Target, TusB, a subunit of the sulfurtransferase complex from Gammaproteobacteria (possibly one domain of it): MNTLHLLNKSPFLGNTFDTVLAFIHEHDGILLTGDAVYALQPNTVFLMKIKQLPVTIYALNEDMTARAIDSTSHDIKIVDYSAFVRLCTEYKKVVTWS
Starting nanobody, 117 residues: QVQLQESGGGLVQAGGSLRLSCAASGSTSGIFLMGWYRQAPGKQRELVAVIFNGRISYADSVKGRFTISRDNAKNTVYLQMDSLRPEDTAVYYCNALQNGAEVEVYWGQGTQVTVSS

Predicted structure:
């Protein structure tokens, strides 16, 4: 089961992030766009949760740059728009969460 | 369900210009990304340009020569291609992503662009 989960809302607003974690399966991917990239800020509980997942984590570079988030880890794949669109065509299913 | 129809392809001399159009029809509510790919003979399909919620990205090979734009009222995306080169010869495909219960991916059938030297 290869689903790409697109997140675009801040993890600090509501419980969508925890809901996504409940539906995630091995071999899924998470693509952080928009305010969801705030999950990558240091010392957040969300960063700790993300790094424990058995899935691939992607973040859109343009959204990170726009929000002055430059913290990176070898476990987080930073992607540009070309890679973002490619990922949406390569995963079997793509789902947005808001 | 969305149908994508490309138009505006053709034969043009090197240095010339062409404008491609891609009209989205059907149930078009929720389209959040539209873009252009191209495929030359013997090569893999490559992304040319994309609009994602008003934000634009280009392949390095076309930056400064191609301009993508979108008429949201008509759900139509355009690719203005200036300073064309023989290397731009390809079939150009329109792509759209639509939000719903799941994201749906749509492709047009393609339009041929041929740039002669």
């Amino acid at each position: 089961m290869n689903t790409l989960h697109l997140l675009n809302k801040s993890p600090f607003l509501g419980n969508t992030f925890d809901t996504v974690l409940a539906f995630i399966h091995e071999h899924d991917g998470i693509l952080l766009t928009g305010d969801a990239v705030y999950a990558l800020q240091p010392n957040t509980v969300f960063l700790m949760k993300i790094k424990q997942l058995p899935v691939t984590i992607y973040a859109l570079n343009e959204d990170m740059t726009a929000r002055a988030i430059d913290s990176t880890s070898h476990d987080i794949k930073i992607v540009d728009y070309s890679a973002f669109v490619r990922l949406c065509t390569e995963y079997k299913k793509v789902v947005t969460w808001s | 369900q969305v149908q994508l129809q490309e138009s505006g392809g053709g034969l043009v001399q090197a240095g010339g210009s062409l404008r491609l159009s891609c009209a989205a029809s059907g149930s078009t509510s929720g389209i959040f990304l539209m873009g252009w790919y191209r495929q030359a003979p013997g090569k893999q399909r490559e992304l040319v340009a994309v609009i994602f919620n008003g934000r634009i990205s280009y392949a390095d090979s076309v930056k400064g020569r191609f301009t993508i734009s979108r008429d949201n009222a008509k759900n139509t995306v355009y690719l203005q291609m200036d300073s064309l080169r023989p290397e731009d010869t390809a079939v150009y495909y329109c792509n759209a992503l639509q939000n719903g219960a799941e994201v749906e991916v749509y492709w047009g059938q393609g339009t041929q662009v041929t740039v002669s030297s």

TusB belongs to a complex that relays sulfur for the modification of transfer RNA. Structures and outcomes here are all computed: a model predicts each interface and judges the binding from it, and nothing has been measured. Residues are numbered sequentially along each chain, not by an antibody scheme.

The site on the target combines three kinds of surface. Helical residues Tyr81, Ser82, Phe84, Val85 and Cys88 form a largely greasy patch, with strand residue Leu60 contributing nearby. Strand residues Lys93, Val94 and Thr96 offer backbone as well as side chains. Asp63 and Arg67, also helical, bring charge.

In the starting pose, the nanobody's CDR1 residue Leu33 and CDR2 residues Val50, Phe52 and Ser57 cover the greasy patch, helped by framework residues Tyr37 and Leu47. Arg55 in CDR2 pairs with target Asp63. CDR3 runs along the strand, where Asn99 meets Thr96, Glu102 meets Lys93 and Val103 meets Val94.

Each step below tests one or two changes on the parent sequence, meaning the best design so far.

## Step 1: Leu33Asn and Val103Gly

Leu33Asn in CDR1 and Val103Gly in CDR3 are made together. Predicted binding is much weaker, and the parent sequence stays as it is. In the parent, Leu33 rests against target Phe84 and Val85, while Val103 touches Val94 and shares a backbone-to-backbone hydrogen bond with it. With both changes, the model no longer settles on a reliable placement. Asparagine is polar and glycine has no side chain, so a loss of greasy contact is the likely reason, though the pair cannot show which change matters more.

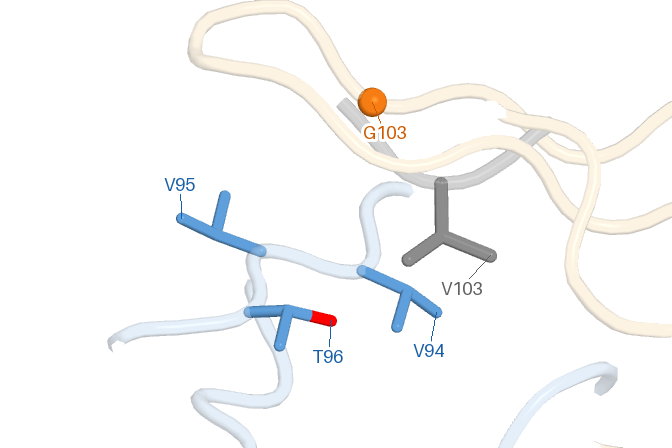
Val103Gly on the nanobody near target Val94, Val95 and Thr96, with the old side chain in gray, the new one in orange and target residues in blue. Here and below, any dashes link polar atoms that lie close in one sampled model; only those that persist from model to model count as bonds in the text.

## Step 2: Arg55Ser and Val103Gln

This step joins Arg55Ser in CDR2 to Val103Gln in CDR3. It falls far behind in the prediction, so the parent sequence is kept. Arg55 had a salt bridge to target Asp63 and a hydrogen bond to Tyr81, despite sitting close to the like-charged Arg67. Serine carries no charge to pair with Asp63, and glutamine puts a polar group where valine met Val94. Either loss could contribute; the model finds no dependable pose from which to separate them.

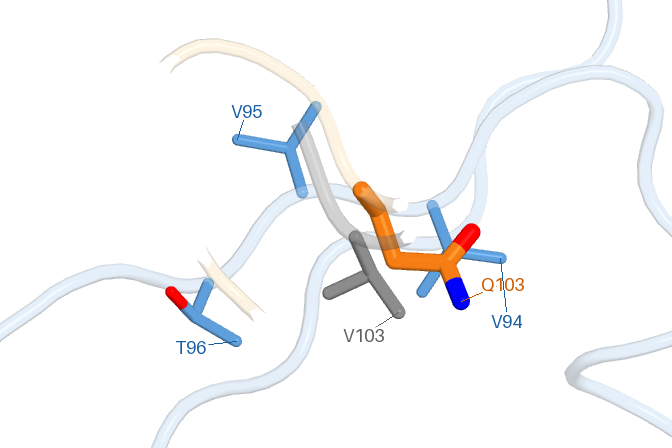
Val103Gln on the nanobody, shown with target Val94, Val95 and Thr96.

## Step 3: Glu102Asp

Glu102Asp is a single change in CDR3 that keeps the negative charge on a shorter side chain. Predicted binding is essentially unchanged, and the parent sequence is not replaced. Glu102 pairs with target Lys93; Asp102 pairs with the neighboring Lys92 instead, and the whole pose shifts. Phe32 gains contact with Cys88 and Val94, and Leu47 with Tyr81. In exchange, Phe52 leaves Tyr81, Asn99 loses its hydrogen bond to Thr96, and the backbone bond between Val103 and Val94 disappears. These gains and losses plausibly offset one another.

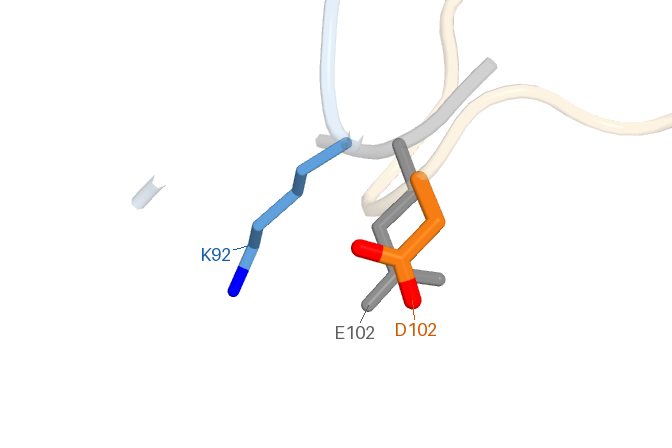
Glu102Asp on the nanobody, shown with target Lys92.

## Step 4: Ser57Thr and Ala101Ile

Ser57Thr in CDR2 is paired with Ala101Ile in CDR3. The pair comes out ahead in the prediction and becomes the new parent sequence. Thr57 still lies against target Tyr81, as Ser57 did, and residue 101 only grazes Val95 before and after. The visible gains are elsewhere: Leu33 and Leu47 now reach Tyr81, and the Tyr37 side chain hydrogen-bonds to that residue's backbone. Threonine's extra methyl group may favor this closer gathering around Tyr81, but the two changes were not tested apart.

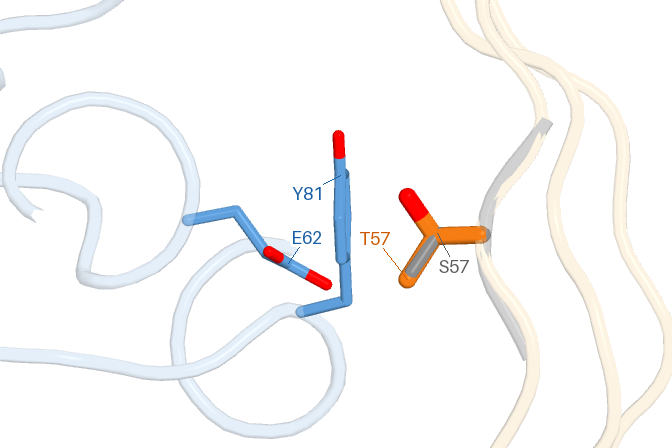
Ser57Thr on the nanobody, shown with target Glu62 and Tyr81.

## Step 5: Leu33Ile and Arg55Phe

Leu33Ile in CDR1 and Arg55Phe in CDR2 are introduced together. Predicted binding drops sharply, and the parent sequence carries on unchanged. Leu33 now touches target Tyr81 and Phe84, while Arg55 bonds to Asp63 and Tyr81. Isoleucine is as greasy as leucine but differently branched; phenylalanine cannot pair with Asp63's charge. The lost charge pairing is the easier explanation, but without a trustworthy pose it remains a guess.

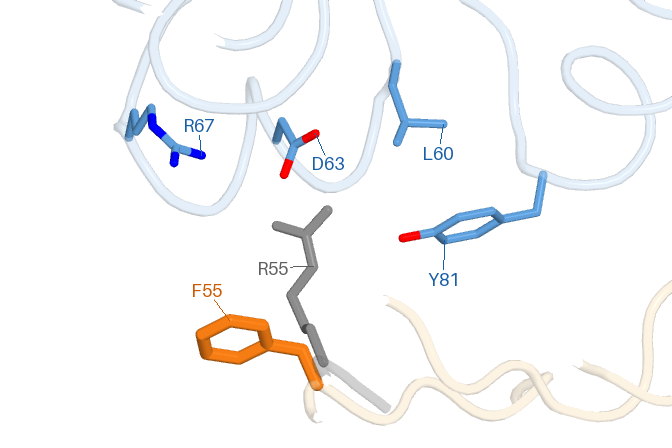
Arg55Phe on the nanobody, shown with target Leu60, Asp63, Arg67 and Tyr81.

## Step 6: Asn53Arg and Glu102Tyr

Asn53Arg in CDR2 comes with Glu102Tyr in CDR3. Predicted binding is stronger, and both changes pass into the parent sequence. Asn53 had only a glancing contact with target Asn8, whereas Arg53 lies firmly against it. Glu102 touched Lys93 alone; Tyr102 covers Lys93, Val94 and Val95. A broad aromatic ring probably suits this mostly greasy stretch of strand better than a small acid, although the share owed to each change is unknown.

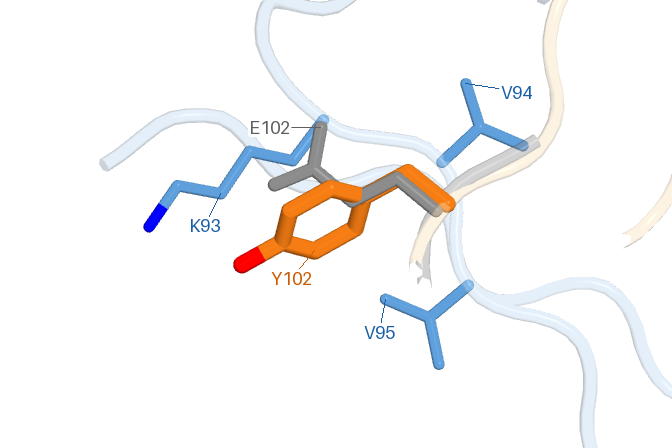
Glu102Tyr on the nanobody, shown with target Lys93, Val94 and Val95.

## Step 7: Phe52Gln and Leu97Gln

Here Phe52Gln in CDR2 and Leu97Gln in CDR3 each replace a greasy side chain with a polar one. The result is far behind the parent sequence in the prediction, and neither change is kept. Phe52 had been in contact with target Thr33, Leu60, Tyr81 and Phe84, and Leu97 with Phe84 and Val85. The model cannot place the double variant reliably. Two polar side chains facing a greasy patch are a likely cause, with the blame unassigned between them.

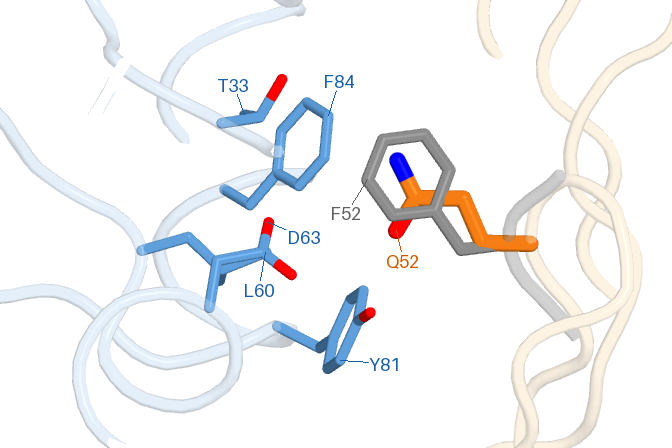
Phe52Gln on the nanobody, shown with target Thr33, Leu60, Asp63, Tyr81 and Phe84.

## Step 8: Leu33Asn

Leu33Asn returns, this time alone. Predicted binding is weaker, so the parent sequence holds. Leu33 rests on target Tyr81 and Phe84; Asn33 leaves Tyr81 and only brushes Phe84. Leu97 in CDR3 also loses its contact with Val85. The polar side chain seems a poor match for these aromatic neighbors, and here no second change clouds the comparison.

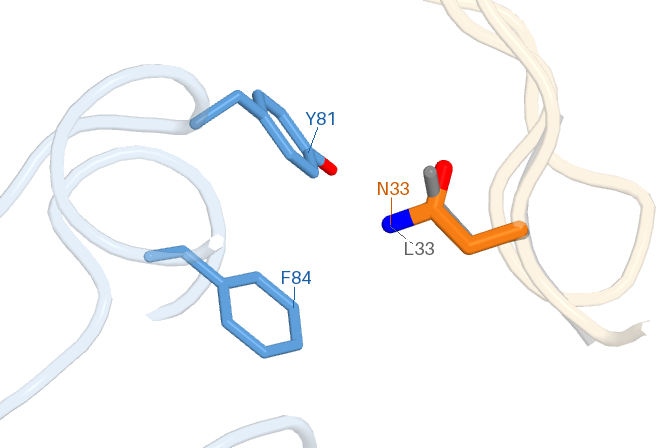
Leu33Asn on the nanobody, shown with target Tyr81 and Phe84.

## Step 9: Leu33Val and Asn95Trp

Leu33Val in CDR1 is combined with Asn95Trp in CDR3. The pair does much worse in the prediction, and the parent sequence remains. Leu33 had covered target Tyr81 and Phe84, and Asn95 had rested on Val85. Valine is shorter than leucine, while tryptophan is far bulkier than asparagine, so one side may be underfilled and the other crowded. No dependable pose emerges to test that idea.

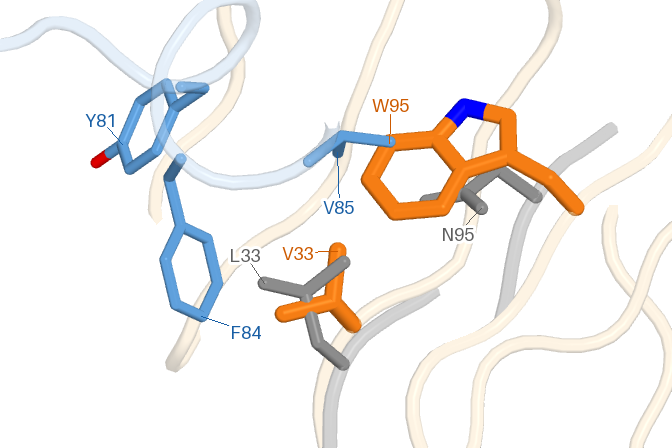
Leu33Val and Asn95Trp on the nanobody, shown with target Tyr81, Phe84 and Val85.

## Step 10: Phe52Leu and Asn99His

Phe52Leu in CDR2 and Asn99His in CDR3 are tried as a pair. Predicted binding is far weaker, and the parent sequence is retained. Leu52 keeps target Tyr81 but loses Thr33, Leu60 and Phe84. His99 merely skims Thr96, where Asn99 had both packing and a hydrogen bond. Leucine is greasy but lacks an aromatic ring's breadth, which may explain the narrower reach at position 52. The loss at position 99 could matter as well.

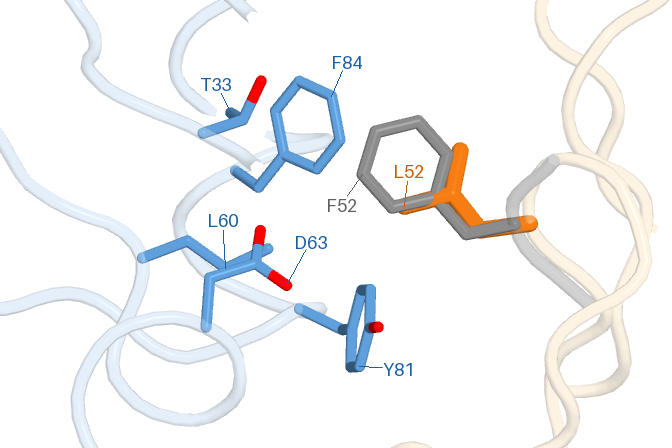
Phe52Leu on the nanobody, shown with target Thr33, Leu60, Asp63, Tyr81 and Phe84.

## Step 11: Leu33Phe

Leu33Phe, a single change in CDR1, swaps leucine for a larger aromatic side chain. It comes out behind in the prediction, leaving the parent sequence in place. Phe33 keeps target Tyr81 and Phe84 and adds Val85, yet Leu97 in CDR3 loses its own contact with Val85. The bulkier ring may be displacing a neighbor rather than adding useful cover. More contacts at one position need not mean a better predicted interface.

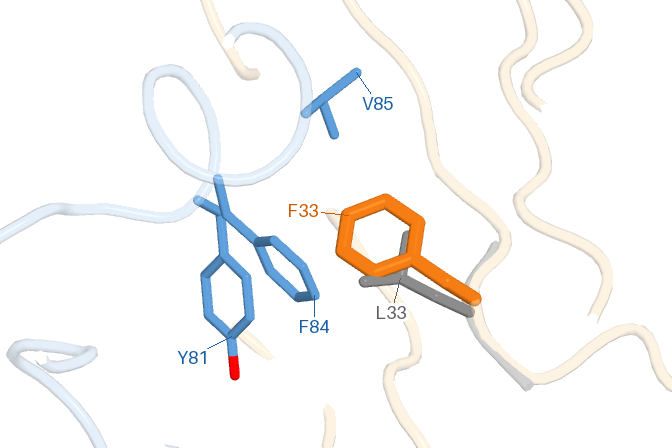
Leu33Phe on the nanobody, shown with target Tyr81, Phe84 and Val85.

## Step 12: Phe32Ser and Asn95Ala

Phe32Ser in CDR1 and Asn95Ala in CDR3 both shorten a side chain. Predicted binding falls a long way, and the parent sequence is unaltered. Asn95 touches target Val85, while Phe32 has no steady contact with the target in this parent. Lost side-chain bulk may play a part, but the contacts do not account for so large a drop, and the model gives no reliable pose for the variant.

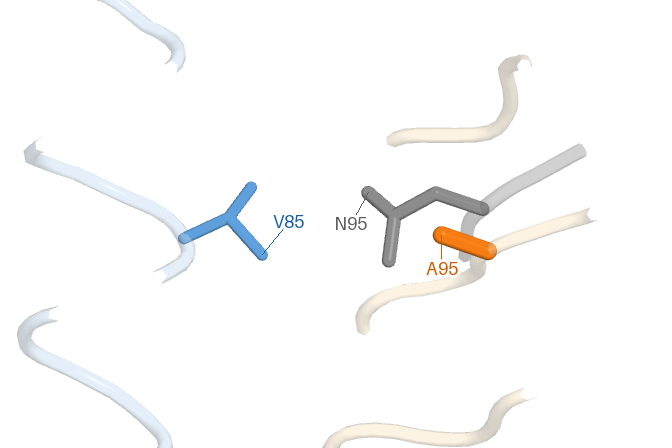
Asn95Ala on the nanobody, shown with target Val85.

## Step 13: Val105Arg

Val105Arg is a single change near the end of CDR3. Predicted binding is much weaker, and the parent sequence stands. Val105 sits against target Cys88 and Thr89. Arginine brings length and a positive charge to a spot that held a small greasy side chain, and the model loses its confident placement. Size, charge or both could be responsible.

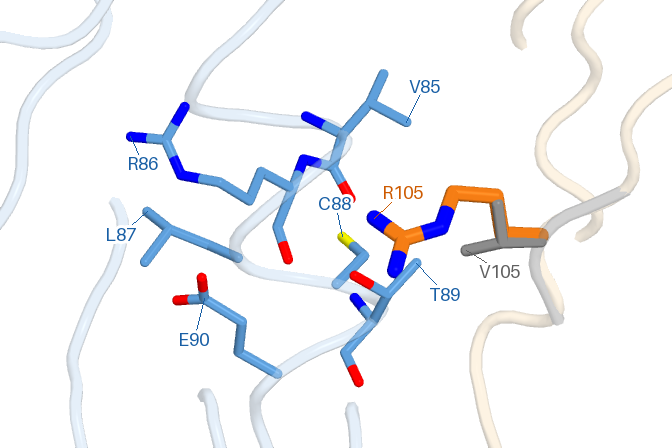
Val105Arg on the nanobody, shown with target Val85, Arg86, Leu87, Cys88, Thr89 and Glu90.

## Step 14: Phe52Tyr

Phe52Tyr in CDR2 keeps the aromatic ring and adds a hydroxyl group. On its own it yields stronger predicted binding, and it joins the parent sequence. Tyr52 holds every contact Phe52 had, with target Thr33, Leu60, Tyr81 and Phe84, and gains a hydrogen bond to Thr33. Phe32 in CDR1 also picks up contact with Leu6. The likely benefit is a polar bond gained at no cost in greasy cover.

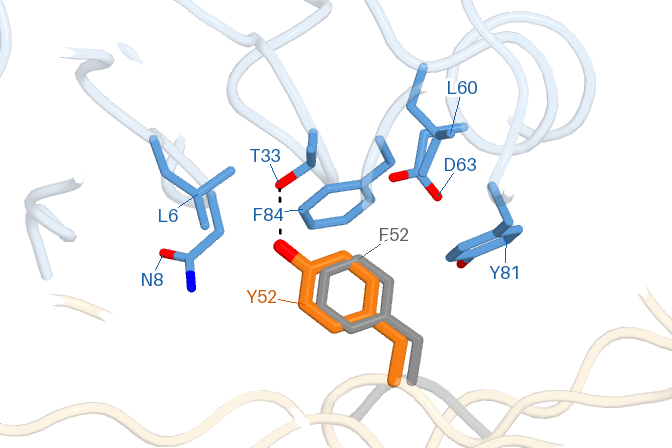
Phe52Tyr on the nanobody, shown with target Leu6, Asn8, Thr33, Leu60, Asp63, Tyr81 and Phe84.

## Step 15: Tyr52Asn

Tyr52Asn puts a small polar side chain at the same CDR2 position. The prediction places it behind the parent sequence, which keeps Tyr52. Asn52 touches and hydrogen-bonds to target Tyr81, but Thr33, Leu60 and Phe84 are given up. Phe32 also leaves Leu6 and Thr96, and Arg53 leaves Asn8. One hydrogen bond apparently does not make up for the missing ring.

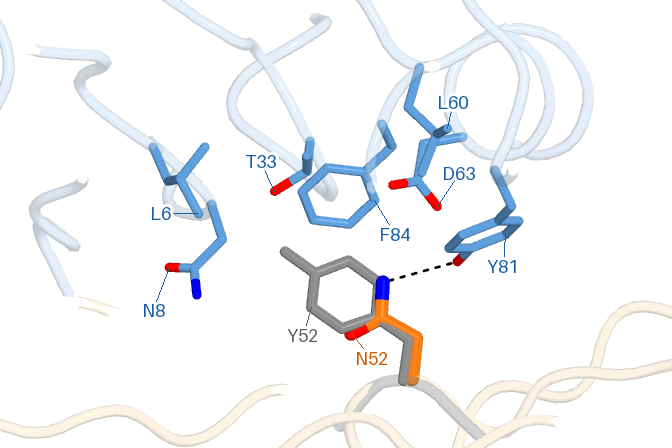
Tyr52Asn on the nanobody, shown with target Leu6, Asn8, Thr33, Leu60, Asp63, Tyr81 and Phe84.

## Step 16: Tyr52Thr and Val103Lys

Tyr52Thr in CDR2 is joined by Val103Lys in CDR3. Predicted binding is far weaker, and the parent sequence is kept. Tyr52 spans target Thr33, Leu60, Tyr81 and Phe84; Val103 touches Val94 and bonds to it backbone to backbone. Threonine is too small to cover the same area, and lysine adds charge beside a valine. Both are plausible faults, and the model offers no firm pose to weigh them.

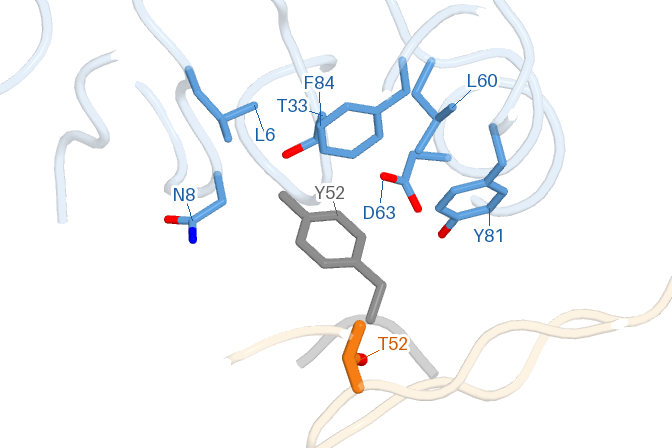
Tyr52Thr on the nanobody, shown with target Leu6, Asn8, Thr33, Leu60, Asp63, Tyr81 and Phe84.

## Step 17: Val50Met and Thr57Ala

Val50Met and Thr57Ala, both in CDR2, are made together. The variant lands far behind in the prediction, and the parent sequence does not change. Both new side chains still touch target Tyr81, and Met50 adds Val85. Around them, however, Leu33 and Leu47 leave Tyr81 and Tyr37 leaves Ser82, while Leu33 gains Val85 and Leu97 gains Cys88. The altered side-chain sizes may disturb the grouping around Tyr81, but the contacts only partly explain so large a loss.

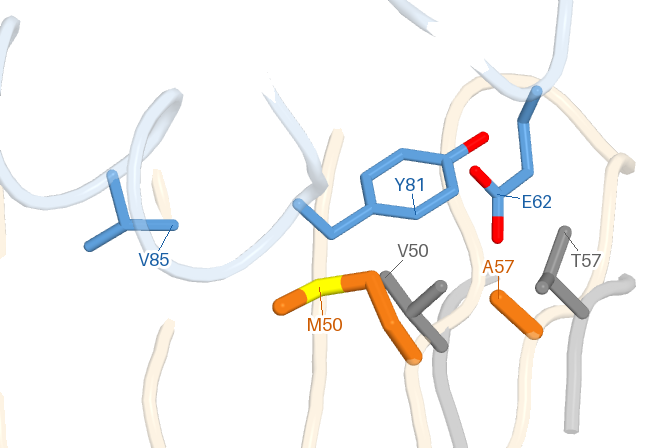
Val50Met and Thr57Ala on the nanobody, shown with target Glu62, Tyr81 and Val85.

## Where the design stands

The best design is the parent sequence from step 14. It carries Phe52Tyr, Asn53Arg, Ser57Thr, Ala101Ile and Glu102Tyr, and its predicted binding is far stronger than the start's.

Best nanobody: QVQLQESGGGLVQAGGSLRLSCAASGSTSGIFLMGWYRQAPGKQRELVAVIYRGRITYADSVKGRFTISRDNAKNTVYLQMDSLRPEDTAVYYCNALQNGIYVEVYWGQGTQVTVSS

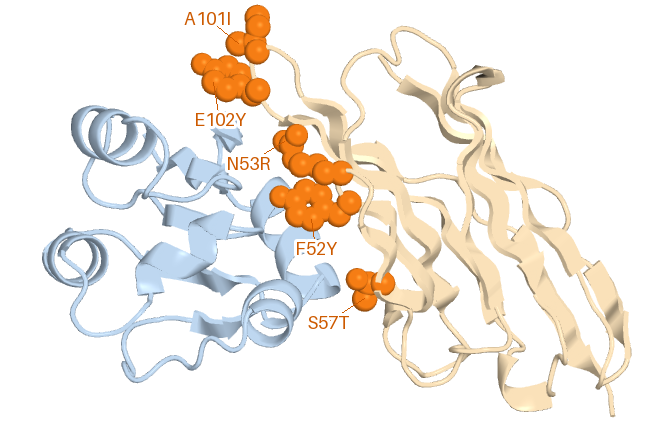
The whole complex, with the target in pale blue, the nanobody in pale orange and the side chains that differ from the start as orange spheres.

## What this target wants from a binder

The predictions favor a greasy, well-fitted center over target Tyr81, Phe84 and Val85. Position 33 does best with leucine: asparagine and phenylalanine each weaken predicted binding when tested alone. Isoleucine and valine fail only in pairs, so they are less clearly excluded.

Position 52 wants a broad aromatic side chain, ideally tyrosine, which adds a hydrogen bond to Thr33. Asparagine is worse alone; glutamine, leucine and threonine all appear in losing pairs.

Along the strand, tyrosine at 102 looks favorable over Lys93, Val94 and Val95, and arginine at 53 reaches Asn8, but these two arrived together. Threonine at 57 likewise shares its credit with isoleucine at 101. Valine at 105 should stay small and greasy, since arginine there is strongly disfavored by itself.

Other positions deserve caution rather than firm rules. Arg55, Asn95, Leu97, Asn99 and Val103 all make contacts worth preserving, yet every replacement tried at them came with a second change. Overall, the predictions advise against placing polar side chains on the greasy patch, and against judging a change by its own contacts alone, because neighbors often move with it.